Mutating a minibinder against a tetrapod sulfotransferase

Target, a sulfotransferase from Tetrapoda (possibly a single domain): MPSLDGFLYVARNAKDCMVFYYHFFRMSQVLPEPGTWDEYFENFINGKVSWGSWFDHVKGWWEIRDKYQILFLFYEDMKRDPKHEIQKVMQFMGKNLDEDVVDKIVQETSFEKMKENPMTNCSTVPKSILDQSMSPSMRKGTVGDWKKHFTVAQNERFDEIYKQKMGRTSLNFCMEL

Starting binder: MFRIFSSGNVIRIRDDDGDEVVVVRVLGIVIIRFPPSVLDRFRDDDDDDFDEEGLLYLFYFIN

Predicted structure:
């Protein structure tokens, strides 16, 4: 059989992604300004943001996940049970690790450890490219932070649009832990 | 030994043989591509040095 590429695809729920990108666009000195939150909210839903539609992207990868060597992971699962998800990655890669090695990886890759690590927190990126004075690039490592940004009306509208765009797939994201 | 090259939303991790793991960050999504040669080496049970340090970096990118 011919050898194939392998892929890890780590996706995050749309609402938390939307919030992440809003703050990311505001920090970036090279990407277009996102406008107000209300303007950005509509642009995200319509795919009028950098790299296009989140809905199309996740559905596309979900549909082909059994046709190619793809491990589709959810960020929310990684937060809920990081040890289990690390073991899934290791099985995908064909390795078995001792429990103490897995525990070390869980510890070293926690949000708190990564926030203080210059290799992962972007603190060495020049301000002329990424301005973190208004919001750090590692702002929140939690699930459900979107609730601080969405109005009730926006949440109801988003859920209706989400159902229209995602309702014919088996793809399910957790919006809360 | 690995060399890391970063350009915008793409990170390339190249080994001494020229094989390249690619990390892409888009839409709050992380995608990591492993060429077959890299996967074959992971599945060969005897290379612990690459596995430990490389694995730590891998999990840095997906968190």
């Amino acid at each position: 059989m011919p050898s194939l590429d392998g892929f890890l695809y780590v996706a995050r729920n749309a609402k938390d992604c939307m919030v992440f990108y809003y703050h990311f666009f505001r920090m970036s000195q090279v990407l277009p300004e996102p406008g107000t939150w209300d303007e950005y909210f509509e642009n995200f839903i319509n795919g009028k943001v950098s790299w296009g539609s989140w809905f199309d992207h996740v559905k596309g990868w979900w549909e082909i996940r059994d046709k190619y060597q793809i491990l589709f992971l959810f960020y929310e699962d990684m937060k809920r049970d990081p040890k289990h998800e690390i073991q899934k990655v290791m099985q995908f890669m064909g390795k078995n690790l001792d429990e103490d090695v897995v525990d070390k990886i869980v510890q070293e890759t926690s949000f708190e450890k990564m926030k203080e690590n210059p290799m992962t927190n972007c603190s060495t990126v020049p301000k002329s490219i990424l301005d973190q004075s208004m919001s750090p690039s590692m702002r929140k490592g939690t699930v459900g932070d979107w609730k601080k940004h969405f109005t009730v009306a926006q949440n109801e509208r988003f859920d209706e649009i989400y159902k229209q765009k995602m309702g014919r797939t088996s793809l399910n994201f957790c919006m809360e832990l | 030994m690995f060399r890391i090259f970063s350009s915008g939303n793409v990170i390339r991790i190249r080994d001494d043989d020229g094989d390249e793991v690619v990390v892409v960050r888009v839409l709050g999504i992380v995608i990591i591509r492993f060429p077959p040669s890299v996967l074959d080496r992971f599945r060969d049970d005897d290379d612990d040095d690459f596995d430990e340090e490389g694995l730590l970096y891998l999990f840095y990118f997906i968190n």

All structures and outcomes here were predicted computationally, and none was tested experimentally.

1. The starting binder, as first template, received valine in place of Leu27 and histidine in place of Phe34. Leu27 had touched target Tyr21, Trp51, Gly52, Trp54 and His57, and Phe34 target Gly6, Leu8 and Met93. Computed binding went down sharply. The variant could not be placed reliably, so contacts offered no explanation, though both mutations reduced nonpolar surface.

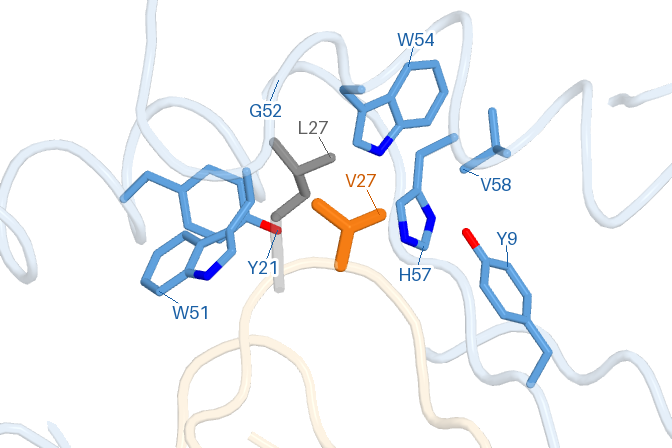
Valine (orange) in place of Leu27 (gray), with target Tyr21, Trp51, Trp54 and His57 (blue). Each close-up shows one of several predicted models, with close polar atoms joined by dashes; the discussion ignores those that don't recur across predictions.

2. This variant had phenylalanine in place of Ile32, tryptophan in place of Asp44 and isoleucine in place of Asn63. Ile32 had paired with target strand residue Leu8, Asp44 had grazed Lys95, and Asn63 had touched Met114. It scored below the template. The Leu8 and Met114 contacts persisted, Trp44 found no lasting partner, and binder Arg43 lost its hydrogen bond to target Gln69. No single cause stood out.

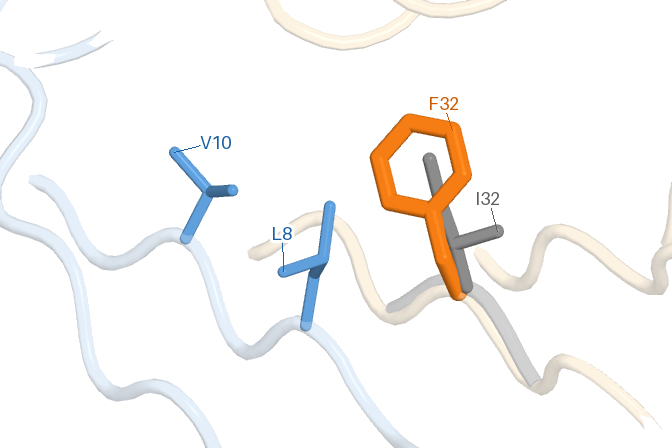
Phenylalanine in place of Ile32, with target Leu8 and Val10.

3. Glutamate went in place of Ile32, aspartate in place of Pro36 and phenylalanine in place of Leu55. The originals had touched, respectively, target Leu8, the Ser3–Asp5 loop, and Met90 with Leu97. The set was predicted to be severely damaging, and no dependable complex emerged. A charge against nonpolar Leu8 was one plausible cause.

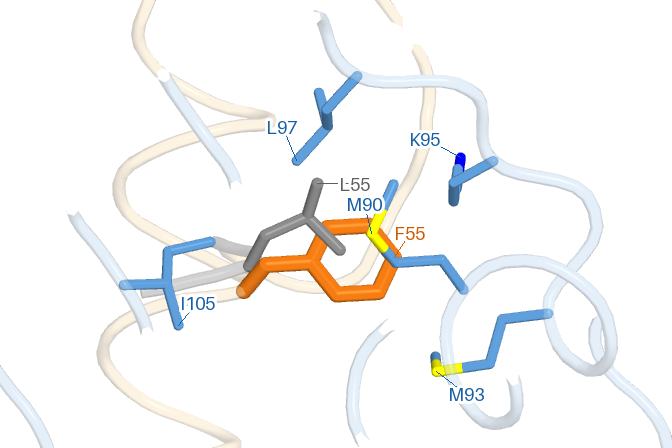
Phenylalanine in place of Leu55, with target Met90, Met93 and Leu97.

4. The mutations were tyrosine in place of Asn9, phenylalanine in place of Leu39 and arginine in place of Phe59. Asn9 had contacted target Trp51, Leu39 target Met93, and Phe59 the target's helical Ile86, Val89, Met90 and Ile105. Computed binding went down. Tyr9 and Phe39 gained neighbours, but Arg59 turned toward target Thr109, Met114 and Thr120, probably because its charge suited the hydrophobic patch poorly.

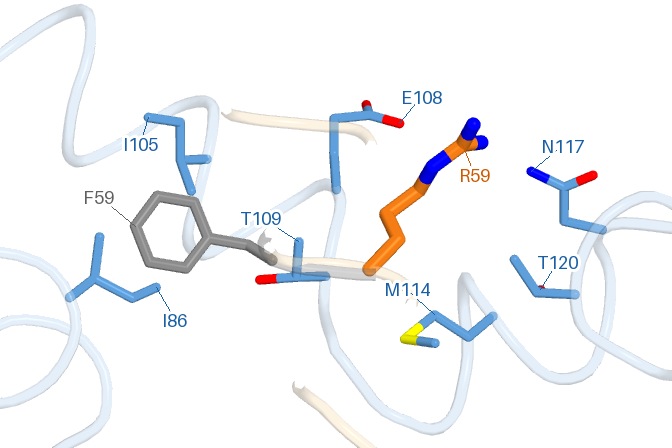
Arginine in place of Phe59, with target Ile86, Ile105, Thr109 and Met114.

5. The binder's helices received valine in place of Leu39 and proline in place of Leu56, whose target partners had been Met93 and Glu108. The pair was predicted to weaken binding. Both new residues only skimmed the target. Valine may have been too short to reach Met93, and proline, lacking a backbone NH, may have strained the second helix.

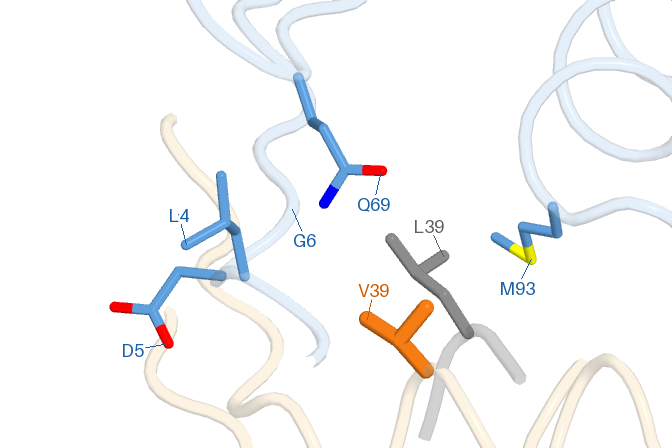
Valine in place of Leu39, with target Leu4, Gly6 and Met93.

6. Two loops changed, with lysine in place of Pro35 and tryptophan in place of Asp45. The old residues had brushed target Asp5 and Lys95. The variant scored level with the template and was not kept. Trp45 made a backbone hydrogen bond to Lys95, perhaps offset by binder Arg43 losing its bonds to target Gln69 and Phe92.

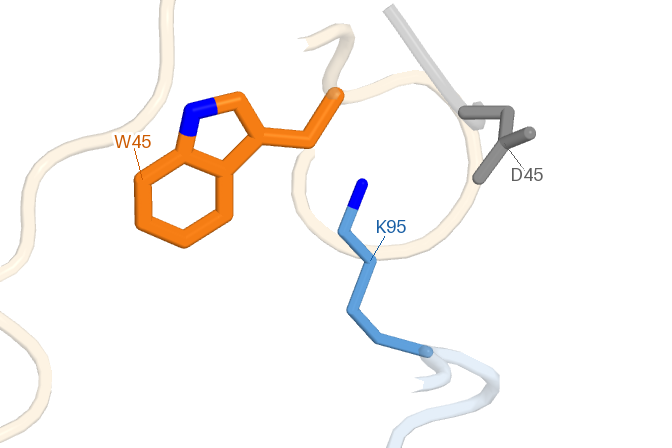
Tryptophan in place of Asp45, with target Lys95.

7. The binder's fourth strand took asparagine in place of Ile29 and threonine in place of Val30. Ile29 had rested against target Tyr9 and His57, while Val30 had paired backbones with target Val10. Computed binding went up, and this became the template. Asn29 hydrogen-bonded to Tyr9 and the target's Arg12 backbone and touched Ala11, while Thr30 preserved the pairing. The new polar bonds were the likeliest reason, although neither mutation was tested alone.

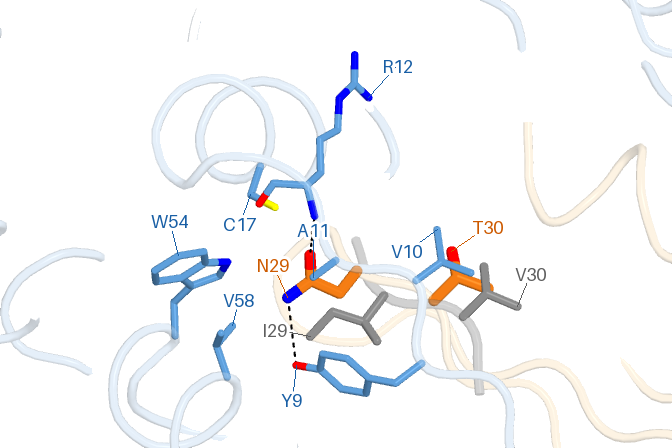
Asparagine in place of Ile29 and threonine in place of Val30, with target Tyr9 through Arg12.

8. Methionine went in place of Phe42, leucine in place of Phe50 and phenylalanine in place of Leu55. Phe42 had touched target Met90, Met93 and Lys95, Phe50 target Leu97, and Leu55 target Met90. The mutations were predicted to be tolerated but were not adopted. Leu50 lost contact, while Phe55 spread across those same target residues, possibly compensating for the removed rings.

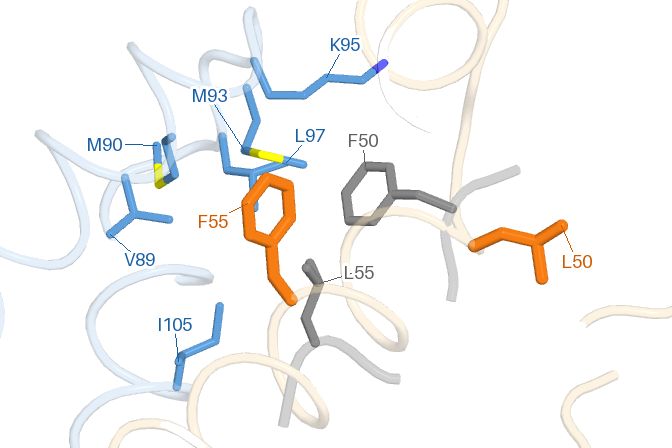
Phenylalanine in place of Leu55 and leucine in place of Phe50, with target Met90, Met93, Lys95 and Leu97.

9. Lysine was put in place of both Asn9, which had touched target Phe24 and Trp51, and Ile32, which had lain against target Leu8. The variant scored far below the template, with no credible binding arrangement. As in variant 3, charge beside Leu8 was a suspect, though Lys9 could have contributed.

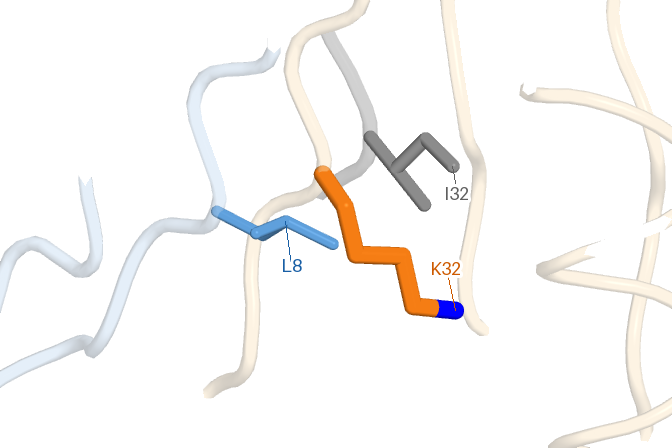
Lysine in place of Ile32, with target Leu8.

10. This variant carried glycine in place of Val26 and arginine in place of Leu27. Both originals had contacted the target's aromatic cluster around Trp51 and His57. The change was predicted to be damaging. Arg27 hydrogen-bonded to His57 and the Trp51 backbone but missed target Gly52 and Trp54, and Gly26 hardly reached Trp51. The polar bonds apparently did not repay the lost packing.

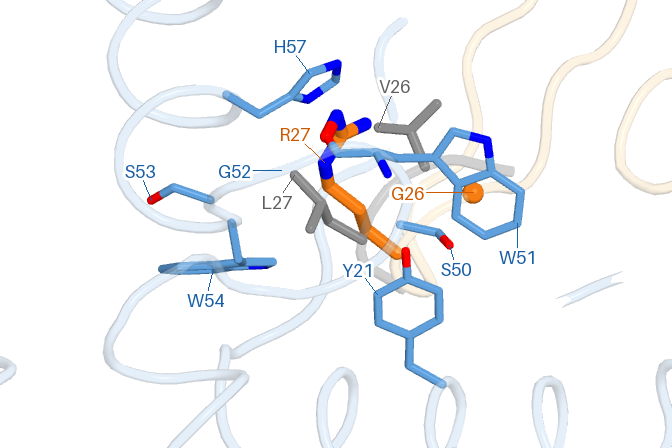
Arginine in place of Leu27 and glycine in place of Val26, with target Tyr21, Trp51 and His57.

11. The fourth strand received valine in place of Ile32 and leucine in place of Phe34. Both had touched target Leu8, and Phe34 also Gly6 and Met93. Predicted to strengthen binding, the pair entered the template. Backbone pairing survived, and Leu34 additionally reached target Phe92. Smaller nonpolar side chains may have fitted more comfortably around Leu8.

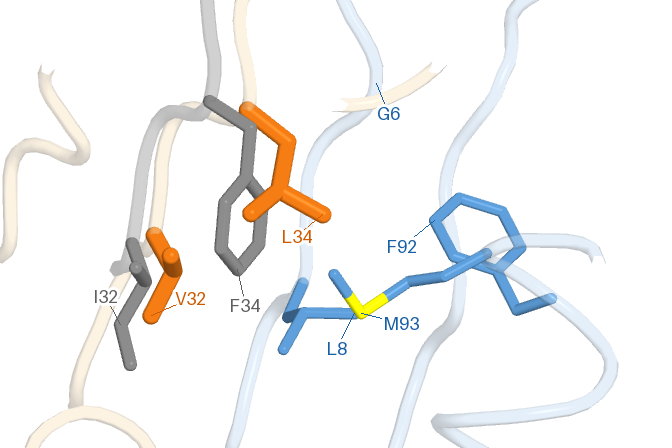
Leucine in place of Phe34 and valine in place of Ile32, with target Gly6, Leu8, Phe92 and Met93.

12. Lysine went in place of Arg33, histidine in place of Asp48 and tyrosine in place of Phe61. Arg33 had touched target Phe7 and formed a salt bridge with Asp5, while the others had grazed target Lys95 and Met119. Computed binding held steady, and the template stayed. Lys33 kept the packing without the bridge, a loss perhaps balanced by Tyr61 hydrogen-bonding to the Met119 backbone.

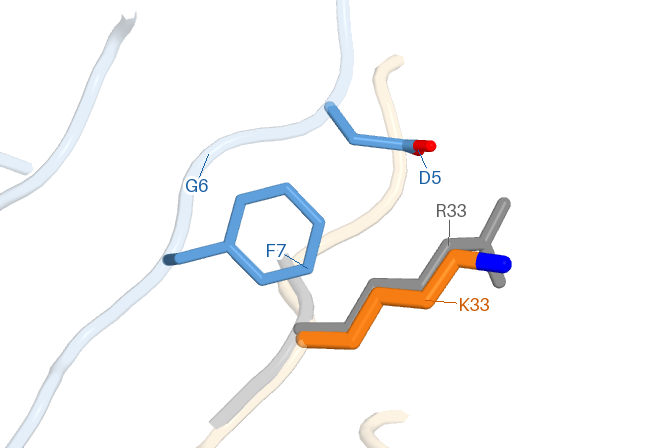
Lysine in place of Arg33, with target Asp5, Gly6 and Phe7.

13. The mutations were isoleucine in place of Leu34, which had touched target Gly6, Leu8, Phe92 and Met93, and tyrosine in place of Phe42, which had touched target Met90, Met93 and Lys95. The variant scored about even and was set aside. Ile34 lost Phe92 and Tyr42 lost Met90, but the surviving strand pairing and contacts with Leu8 and Met93 seemed sufficient.

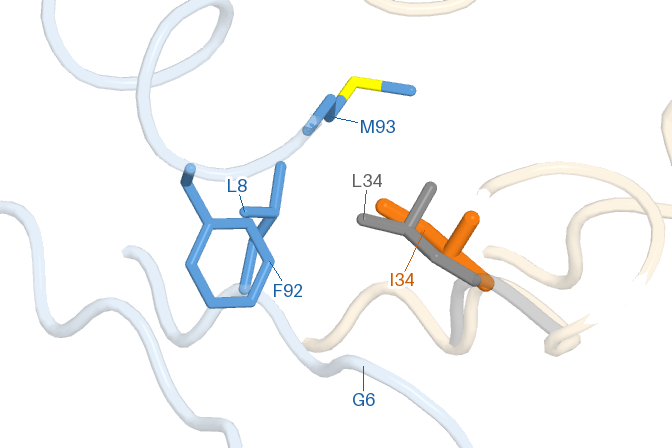
Isoleucine in place of Leu34, with target Gly6, Leu8, Phe92 and Met93.

14. Arginine went in place of Leu27, and tyrosine in place of both Arg33 and Leu55. Their target partners had been, respectively, the aromatic cluster, Asp5 with Phe7, and Met90 with Leu97. Computed binding went down. Packing was retained and Arg27 added hydrogen bonds, while Tyr33 traded the Asp5 salt bridge for a hydrogen bond. The contacts gave no clear explanation, but charge among the aromatic rings may have been costly, as in variant 10.

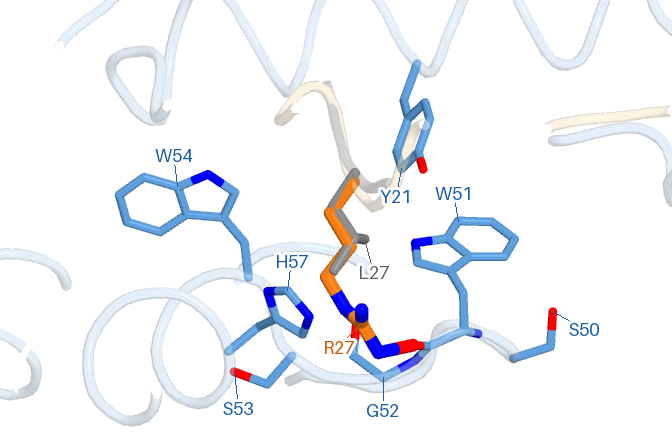
Arginine in place of Leu27, with target Tyr21, Trp51, Gly52 and Trp54.

15. The second helix took valine in place of Asp48 and arginine in place of Tyr60. Asp48 had brushed target Lys95, and Tyr60 had touched target Thr109, Met114 and Thr120 and hydrogen-bonded to Asn117. The pair was predicted to be tolerated, leaving the template unchanged. Val48 had no lasting partner. Arg60 kept the packing and formed a salt bridge with target Glu108, plausibly replacing the Asn117 bond.

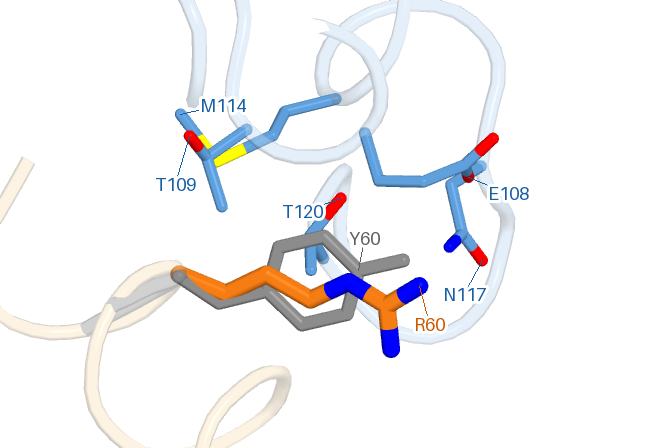
Arginine in place of Tyr60, with target Glu108, Met114 and Asn117.

16. This variant had valine in place of Ile31, a neighbour of target Tyr9 and Trp61, and histidine in place of Tyr60, which had met target Thr109, Met114, Asn117 and Thr120. Computed binding was essentially unchanged, and neither was kept. Val31 held both contacts, while His60 retained only Met114 and Thr120, suggesting that the Asn117 bond was dispensable.

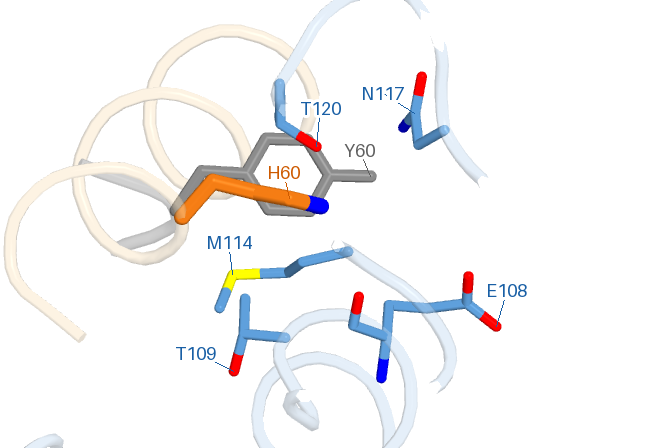
Histidine in place of Tyr60, with target Thr109, Met114, Asn117 and Thr120.

17. Valine went in place of Ile4, which had touched target Met119 from the first strand, and lysine in place of Arg41, which had no consistent target partner. The variant scored alongside the template and was not adopted. Val4 still reached Met119 and Lys41 remained unengaged, so these conservative mutations probably altered little that mattered.

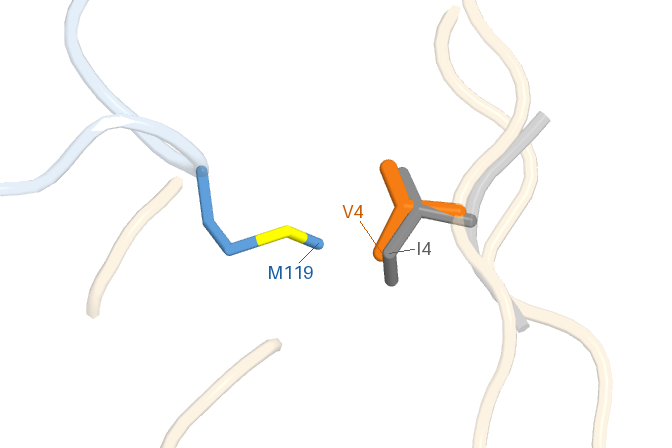
Valine in place of Ile4, with target Met119.

18. The mutations were isoleucine in place of Ser6, serine in place of Asp51 and methionine in place of Phe59. Only Phe59 had held lasting contacts, with target Ile86, Val89, Met90 and Ile105. The set was predicted to be advantageous and was carried forward. Met59 stayed against Ile86 and Ile105, Ser51 met target Lys95 and Leu97, and Ile6 grazed target Cys122 and Val125. Binder Arg43 and Asp44 gained hydrogen bonds to target Met93 and Lys95. A flexible methionine may have let the helices settle differently, but no mutation was isolated.

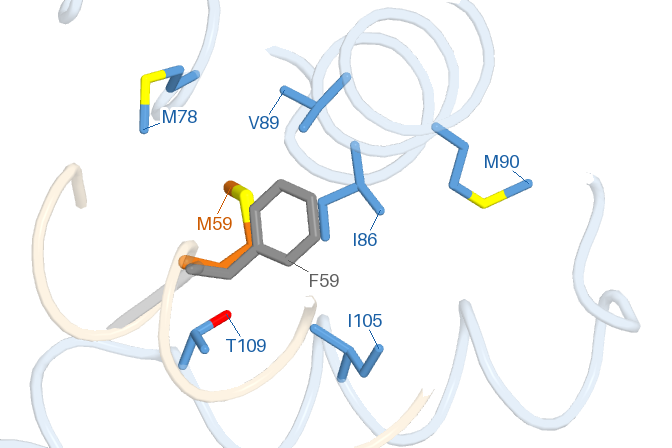
Methionine in place of Phe59, with target Ile86, Val89, Met90 and Ile105.

The best design was variant 18, which included the mutations of variants 7 and 11 and scored far above the starting binder.

Final sequence: MFRIFISGNVIRIRDDDGDEVVVVRVLGNTIVRLPPSVLDRFRDDDDDDFSEEGLLYLMYFIN

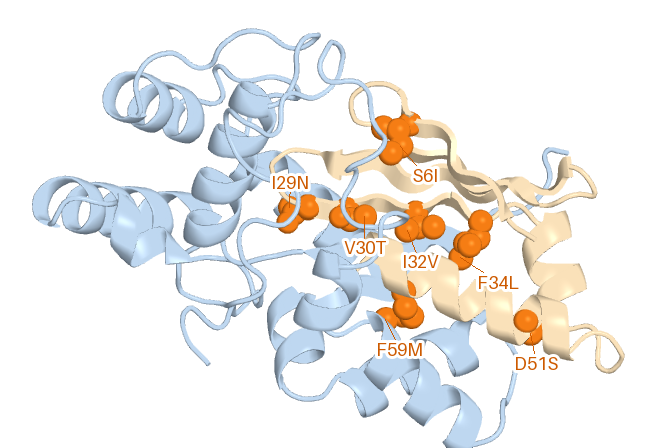
The final complex, with the target pale blue, the binder pale orange and side chains differing from the start as orange spheres.

The predictions favored a binder strand paired with target Gly6, Leu8 and Val10 through binder positions 34, 32 and 30. Along it, they preferred asparagine at 29 together with threonine at 30, and modest aliphatic side chains at 31, 32 and 34. Nonpolar contacts flanked this strand: binder Val26 and Leu27 met the target's aromatic cluster, while Leu39, Phe42, Leu55 and Met59 covered the target helices around Ile86, Met90, Met93 and Ile105. Binder position 60 was permissive, accepting tyrosine, arginine or histidine.

The predictions disfavored variants with charge at binder positions 27, 32 or 59, phenylalanine at 32, histidine at 34, shorter side chains at 26, 27 or 39, or proline at 56. Because every variant combined mutations, these preferences remained inferences about the individual positions.